User: How can a nanobody grip a protein surface where exposed hydrophobic side chains lie among charged groups and backbone atoms that need hydrogen bonds? The target is the TRAM domain of tRNA-2-methylthio-N(6)-dimethylallyladenosine synthase from Pseudomonas syringae pv. syringae.

Target: RQMVGSIQRILVTDYSKKDPGELQGRTENNRIVNFRCDNPKLIGQFADVHIDDAQPHSLRGSLLQ

Starting nanobody: EVQLVESGGGLVKPGGSLRLSCAASGFTISTYNMAWFRQAPGKEREFVSAIERDGSTMYVDSVKGRFTISRDNAKNSLYLQMNSLRAEDTAVYYCAAFGYDPARGEVEQYWGQGTLVTVSS

The two are predicted to dock like this:
């Protein structure tokens, strides 16, 4: 399934392990998405992200709005 | 102190149903985003379902149409109704609560100790 270029709904679960300015979430197919966000209040909330790139074990996304 | 206690796990045959409960104490569940995660032997913990404070829900694809998350604010409890169970649903199921304390600038995460669900002939 090609996810790059799609909009995915995620549960924001934690800070990203890879980058200090990012958060991490899980898609409905349990893929990990890392995205730039300096607002930790999103942890535990749903968010919509555009998938910018795919990596072997994770996706890179951008918050909508 | 905050405590989450899961119950309702057990052994069930494929196609069966179980209802998991998570009793919360030390906080009011209606003010937190709540979730169920699960961990099968030898695997990483994975997301199952979540419910936001406003009642919005999310389910992973593998459980959509079979599992229903709900909460009962009067009992301060979170539930997961699991129908049409399959062997791959075998796991320890964990209740989780997510919040943010703006006064401390800290993310709050609370986890229960888990309840085992085994789906086997």
């Amino acid at each position: 399934r090609q996810m790059v270029g799609s909009i995915q709904r995620i549960l924001v679960t934690d800070y990203s392990k890879k980058d200090p300015g990012e958060l991490q979430g899980r898609t409905e197919n349990n893929r990990i998405v890392n995205f730039r966000c300096d607002n930790p209040k999103l942890i535990g909330q749903f968010a919509d992200v555009h998938i910018d790139d795919a990596q072997p074990h994770s996706l890179r996304g951008s918050l909508l709005q | 102190e905050v405590q989450l206690v899961e119950s309702g796990g057990g052994l069930v045959k494929p196609g069966g149903s179980l209802r998991l409960s998570c009793a919360a104490s030390g906080f009011t569940i209606s003010t937190y985003n709540m979730a169920w995660f699960r961990q099968a032997p030898g695997k990483e913990r994975e997301f199952v379902s979540a419910i936001e404070r406003d009642g919005s829900t999310m389910y992973v694809d593998s459980v959509k149409g079979r599992f229903t998350i709900s909460r009962d604010n009067a009992k301060n409890s979170l539930y997961l109704q699991m129908n049409s169970l399959r062997a791959e649903d075998t796991a320890v199921y964990y209740c989780a609560a997510f919040g943010y304390d703006p006064a401390r600038g800290e993310v709050e995460q609370y986890w229960g100790q888990g309840t085992l669900v085994t789906v086997s002939s």

Model: It has to cover the greasy patches while replacing the water that polar groups lose. Every structure and outcome here is computed, with no experimental check. Numbering runs sequentially along each chain, not by an antibody scheme.

At the start, the binder's framework and CDR2 cover target Leu11, Glu28 and Phe46, CDR1 reaches target Gly44, and CDR3 meets target Tyr15, Pro40, Lys41 and Ile43. Each step mutates the working design, the best binder so far, and is compared with it.

User: What happens with glycine in place of Tyr100 and glutamate in place of Ala103?

Model: Computed binding goes down sharply. In CDR3, Tyr100 rests against target Pro40 and Lys41, while Ala103 has no lasting contact. Glycine removes the ring and may loosen the loop, but the mutant has no reliable placement to confirm this.

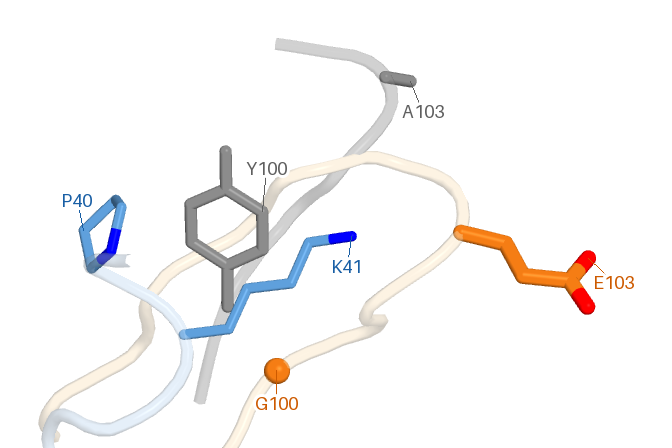
Glycine in place of Tyr100 and glutamate in place of Ala103, with old side chains gray, new ones orange, and target Pro40 and Lys41 blue. In every panel, a dashed line is a polar contact in that particular model; the description keeps to bonds found in a majority of the models.

User: And aspartate in place of Asn33, with alanine in place of Gln109?

Model: Computed binding goes far down, leaving the pose uncertain. Asn33 in CDR1 hydrogen-bonds to the backbone of target Gly44, and Gln109 in CDR3 only grazes the target. Aspartate lacks asparagine's hydrogen-bond donor, which is one possible cause.

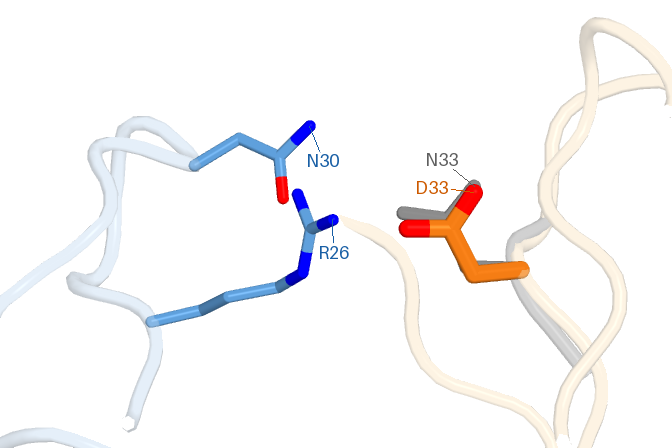
Aspartate in place of Asn33, with target Arg26 and Asn30 and the old binder overlaid on the new pose.

User: What about threonine in place of Ser56 and proline in place of Tyr100?

Model: The pair sends computed binding steeply down, and no dependable complex emerges. Ser56 in CDR2 lies against target Phe46, where a branched side chain might crowd, and proline removes the tyrosine ring from CDR3.

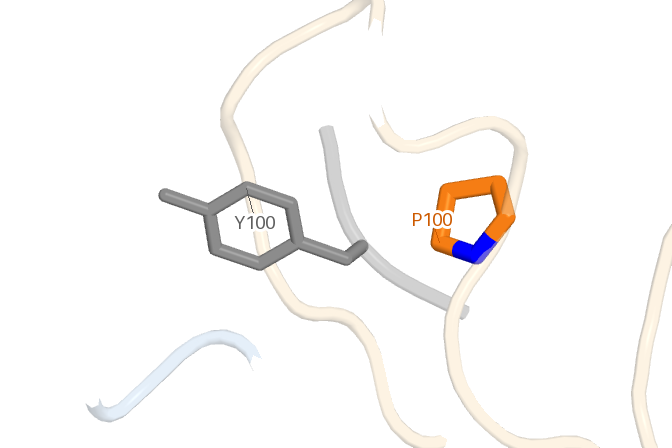
Proline in place of Tyr100, with the old binder overlaid on the new pose.

User: Phenylalanine in place of Tyr59 and proline in place of Phe98?

Model: Again computed binding goes down heavily, with no clear docking position. Tyr59 in CDR2 merely brushes target Glu28, whereas Phe98 in CDR3 covers target Ile43 and Gly44. Losing that cover is a plausible cause.

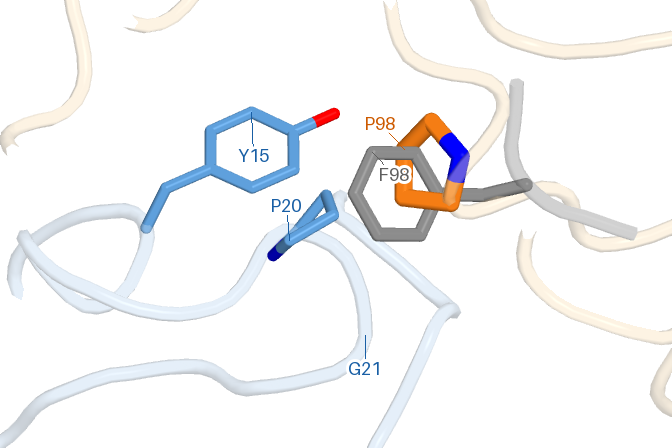
Proline in place of Phe98, with target Tyr15, Pro20 and Gly21 and the old binder overlaid on the new pose.

User: How do tyrosine in place of Arg53 and proline in place of Gln109 fare?

Model: Computed binding goes down a long way. Arg53 in CDR2 skims target Gln45, and Gln109 skims target Thr13, Asp14 and Ile43. Such faint contacts do not explain the result, and the new pose is unreliable.

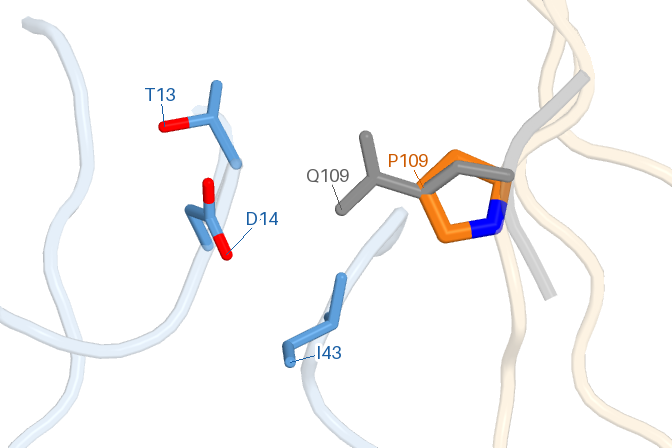
Proline in place of Gln109, with target Thr13, Asp14 and Ile43.

User: What of isoleucine in place of Thr57 and proline in place of Tyr100?

Model: Computed binding goes down. Position 57 in CDR2 stays at the fringe, near target Phe46, while proline loses the tyrosine's contacts with target Pro40 and Lys41. That lost packing probably contributes.

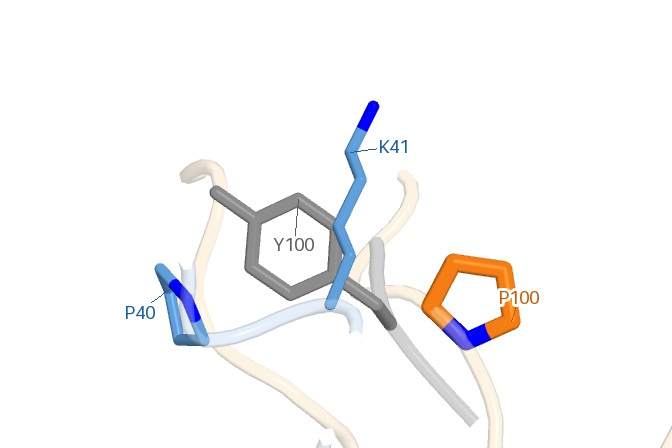
Proline in place of Tyr100, with target Pro40 and Lys41.

User: Tryptophan in place of Ala50 and alanine in place of Glu52?

Model: These take computed binding far down. In CDR2, Ala50 fits against target Leu11 and Phe46, and Glu52 hydrogen-bonds to that phenylalanine's backbone. Tryptophan may be too bulky and alanine cannot keep the side-chain bond, though no trustworthy pose shows which matters.

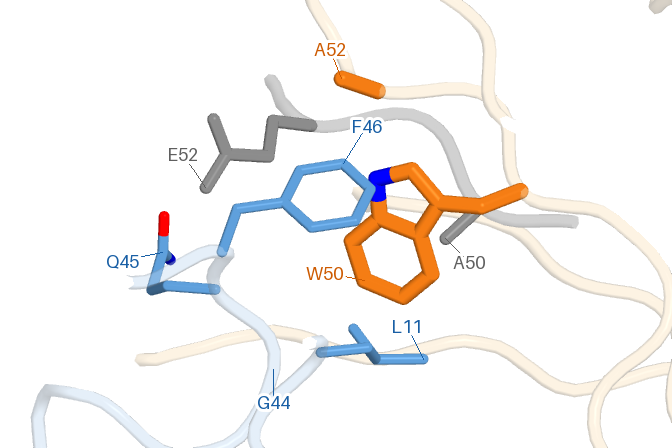
Tryptophan in place of Ala50 and alanine in place of Glu52, with target Leu11, Gly44, Gln45 and Phe46.

User: And phenylalanine in place of Tyr100, with glutamate in place of Val107?

Model: Computed binding goes down sharply, and the placement becomes doubtful. Val107 in CDR3 touches target Tyr15 and Ile43, largely nonpolar neighbours that may suit a charge poorly. The missing tyrosine hydroxyl could also matter.

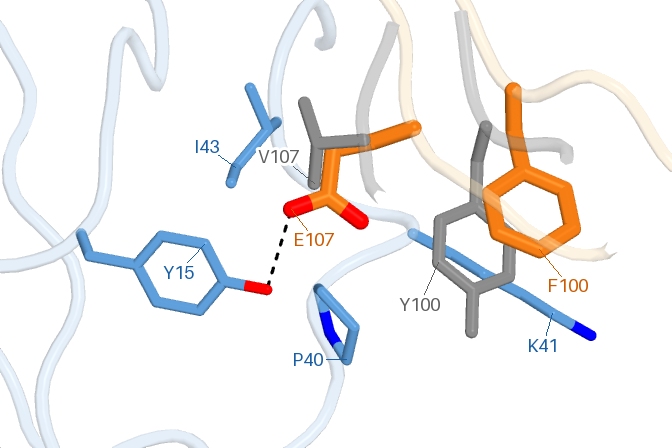
Glutamate in place of Val107 and phenylalanine in place of Tyr100, with target Tyr15, Pro40, Lys41 and Ile43.

User: What about leucine in place of Asn33 and alanine in place of Val107?

Model: Computed binding goes up, and both mutations enter the working design. Leu33 trades the hydrogen bond for packing against target Leu11, Gly44, Gln45 and Phe46. Ala107 keeps target Ile43 and meets target Asp14 instead of Tyr15. Either change could be responsible.

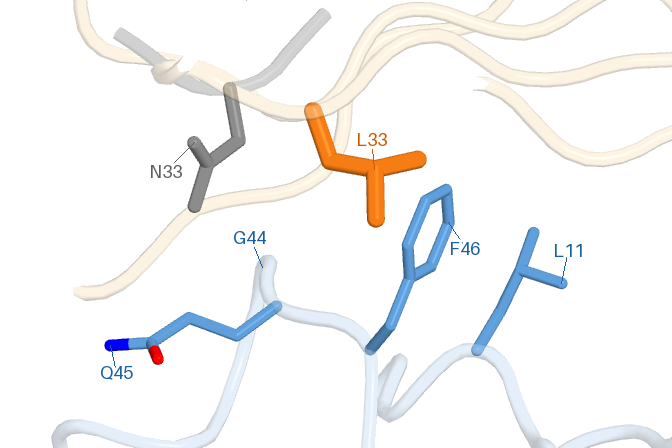
Leucine in place of Asn33, with target Leu11, Gly44, Gln45 and Phe46.

User: Asparagine in place of Leu33, leucine in place of Gly99 and lysine in place of Gln109?

Model: Computed binding goes up greatly, so all three are kept. Asn33 regains its bond to target Gly44, and Leu99 in CDR3 has no stable contact. Where glutamine hardly reached, Lys109 hydrogen-bonds to the backbone of target Thr13 and forms a salt bridge with target Asp14. Binder framework residues Arg45 and Glu46 also gain hydrogen bonds, to target Arg26 and Asn30 respectively. The charge pairing likely helps, but its share is not isolated.

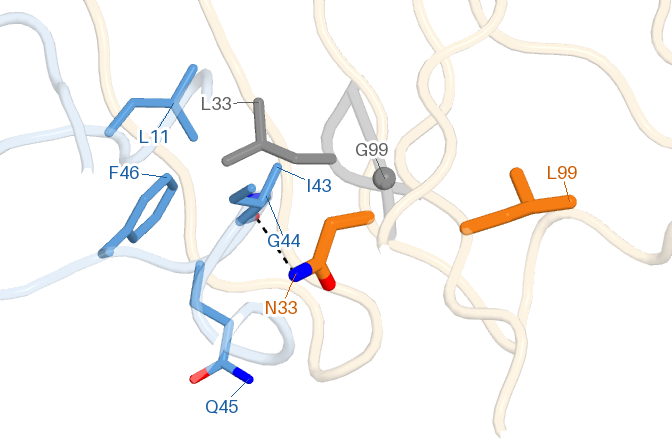
Asparagine in place of Leu33 and leucine in place of Gly99, with target Leu11, Ile43, Gly44, Gln45 and Phe46.

User: How about leucine in place of Glu52, tyrosine in place of Ser56 and tyrosine in place of Lys109?

Model: Computed binding goes steeply down, without a convincing pose. The side chains that bond to target Phe46, Thr13 and Asp14 are gone, and a large ring at binder position 56 may add crowding.

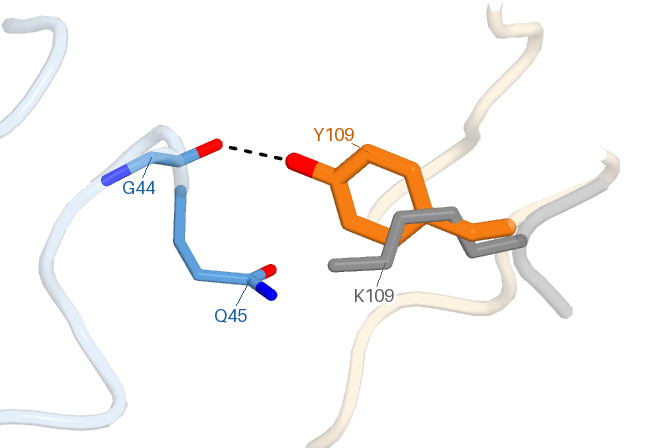
Tyrosine in place of Lys109, with target Gly44 and Gln45 and the old binder overlaid on the new pose.

User: Asparagine in place of Thr31 and glutamine in place of Ile51?

Model: This step moves computed binding up, and both join the working design. The contacts do not say why. Before and after, position 31 in CDR1 has no persistent contact and position 51 in CDR2 just brushes target Phe46.

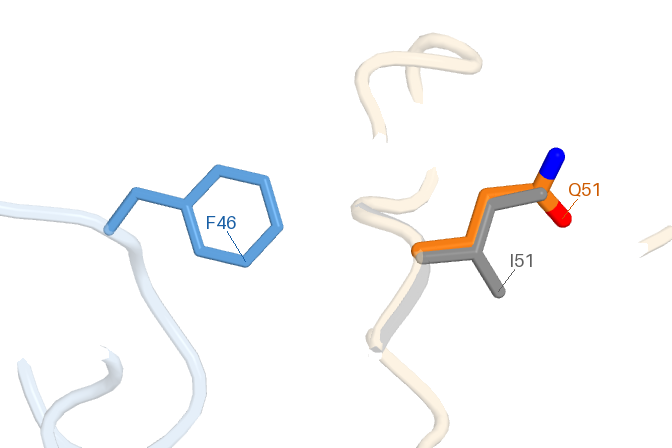
Glutamine in place of Ile51, with target Phe46.

User: What follows from leucine in place of Asn33, glutamate in place of Met58 and asparagine in place of Lys109?

Model: Computed binding goes down heavily, and the arrangement is unresolved. Met58 in CDR2 spreads across target Arg9, Ile10, Leu11, Thr27, Glu28 and Phe46, a partly greasy patch where a carboxylate may sit badly. The lysine's salt bridge goes too. Since Leu33 appears in an earlier improvement, the other mutations seem likelier causes.

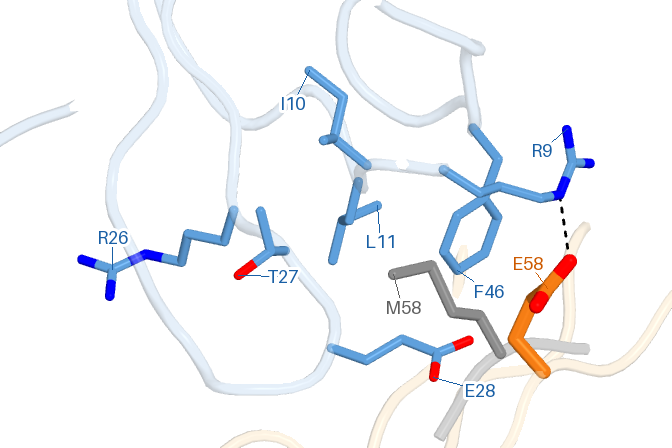
Glutamate in place of Met58, with target residues including Arg9, Leu11, Glu28 and Phe46.

User: Alanine in place of Thr57, threonine in place of Tyr100 and phenylalanine in place of Lys109?

Model: Together they drive computed binding far down, with no settled placement. Thr57 is peripheral, so the cost probably comes from losing the ring against target Pro40 and Lys41, the charge facing target Asp14, or both.

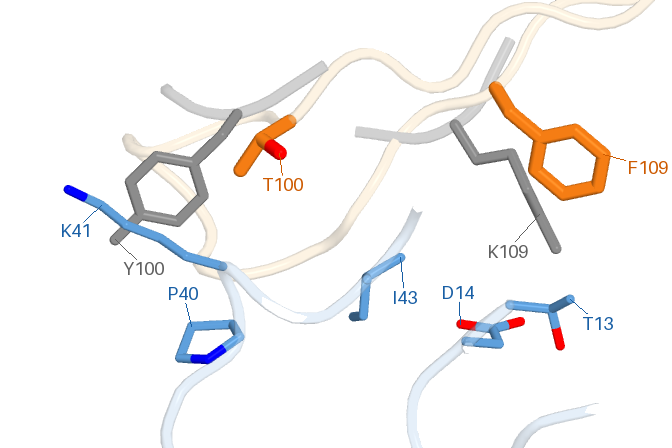
Threonine in place of Tyr100 and phenylalanine in place of Lys109, with target Thr13, Asp14, Pro40, Lys41 and Ile43.

User: And isoleucine in place of Gln51, with valine in place of Ala107?

Model: Computed binding goes down. In the working design, Ala107 nestles against target Tyr15 and Ile43, its backbone hydrogen-bonded to that tyrosine. Valine loses the bond and touches target Lys41 and Ile43, while binder Tyr100 slips off target Pro40. Extra bulk may shift the loop, although position 51 could contribute despite unchanged contacts.

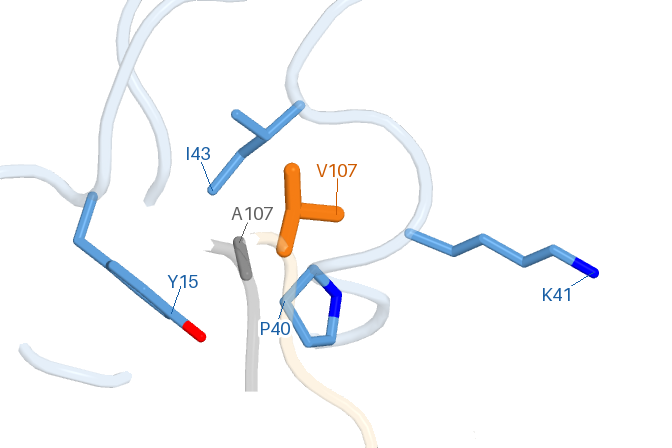
Valine in place of Ala107, with target Tyr15, Pro40, Lys41 and Ile43.

User: Glutamine in place of Asn33 and leucine in place of Tyr100?

Model: Computed binding goes down sharply, and no credible pose results. The longer amide may miss the backbone of target Gly44, and leucine lacks a flat ring to lay against target Pro40 and Lys41.

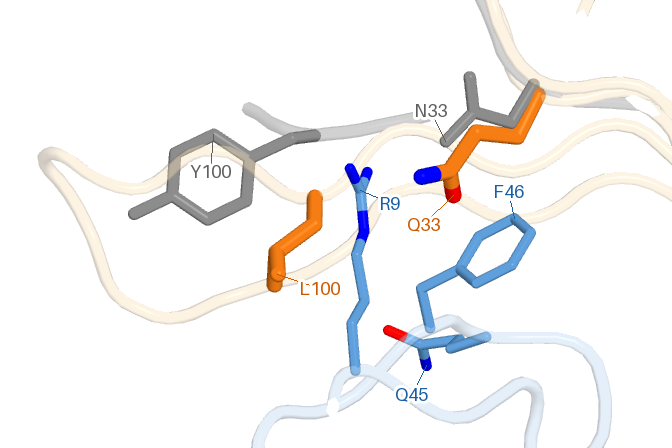
Leucine in place of Tyr100 and glutamine in place of Asn33, with target Arg9, Gln45 and Phe46 and the old binder overlaid on the new pose.

User: Which design comes out best?

Model: The working design, which differs from the start by Asn31, Gln51, Leu99, Ala107 and Lys109. Its computed binding is far higher, and its interface is confidently predicted.

Final nanobody: EVQLVESGGGLVKPGGSLRLSCAASGFTISNYNMAWFRQAPGKEREFVSAQERDGSTMYVDSVKGRFTISRDNAKNSLYLQMNSLRAEDTAVYYCAAFLYDPARGEAEKYWGQGTLVTVSS

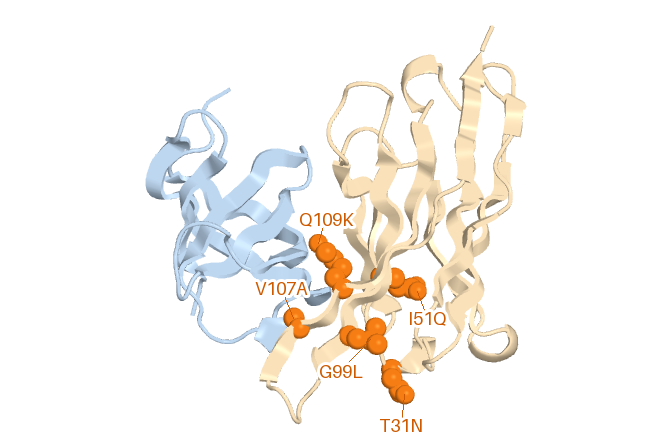
The final complex, with the target pale blue, the binder pale orange, and side chains that differ from the start as orange spheres.

User: So what does this target want from a binder?

Model: The predictions favor a hydrophobic centre edged with polar bonds. Binder Phe37, Phe47, Ala50, Met58 and Phe98 surround target Leu11, and binder Tyr100 covers target Pro40 and Lys41. Around them, the binder offers a short amide at 33 and glutamate at 52 to the target's backbone, lysine at 64 to target Glu28, and lysine at 109 to target Thr13 and Asp14. Leucine can also serve at 33, and small alanine appears to suit 107.

Because the mutations come in groups, each preference is an inference. The predictions favor avoiding proline at binder positions 98, 100 and 109, bulk at 50 and 56, acidic side chains at 33, 58 and 107, and the loss of Glu52, Tyr100 or Lys109.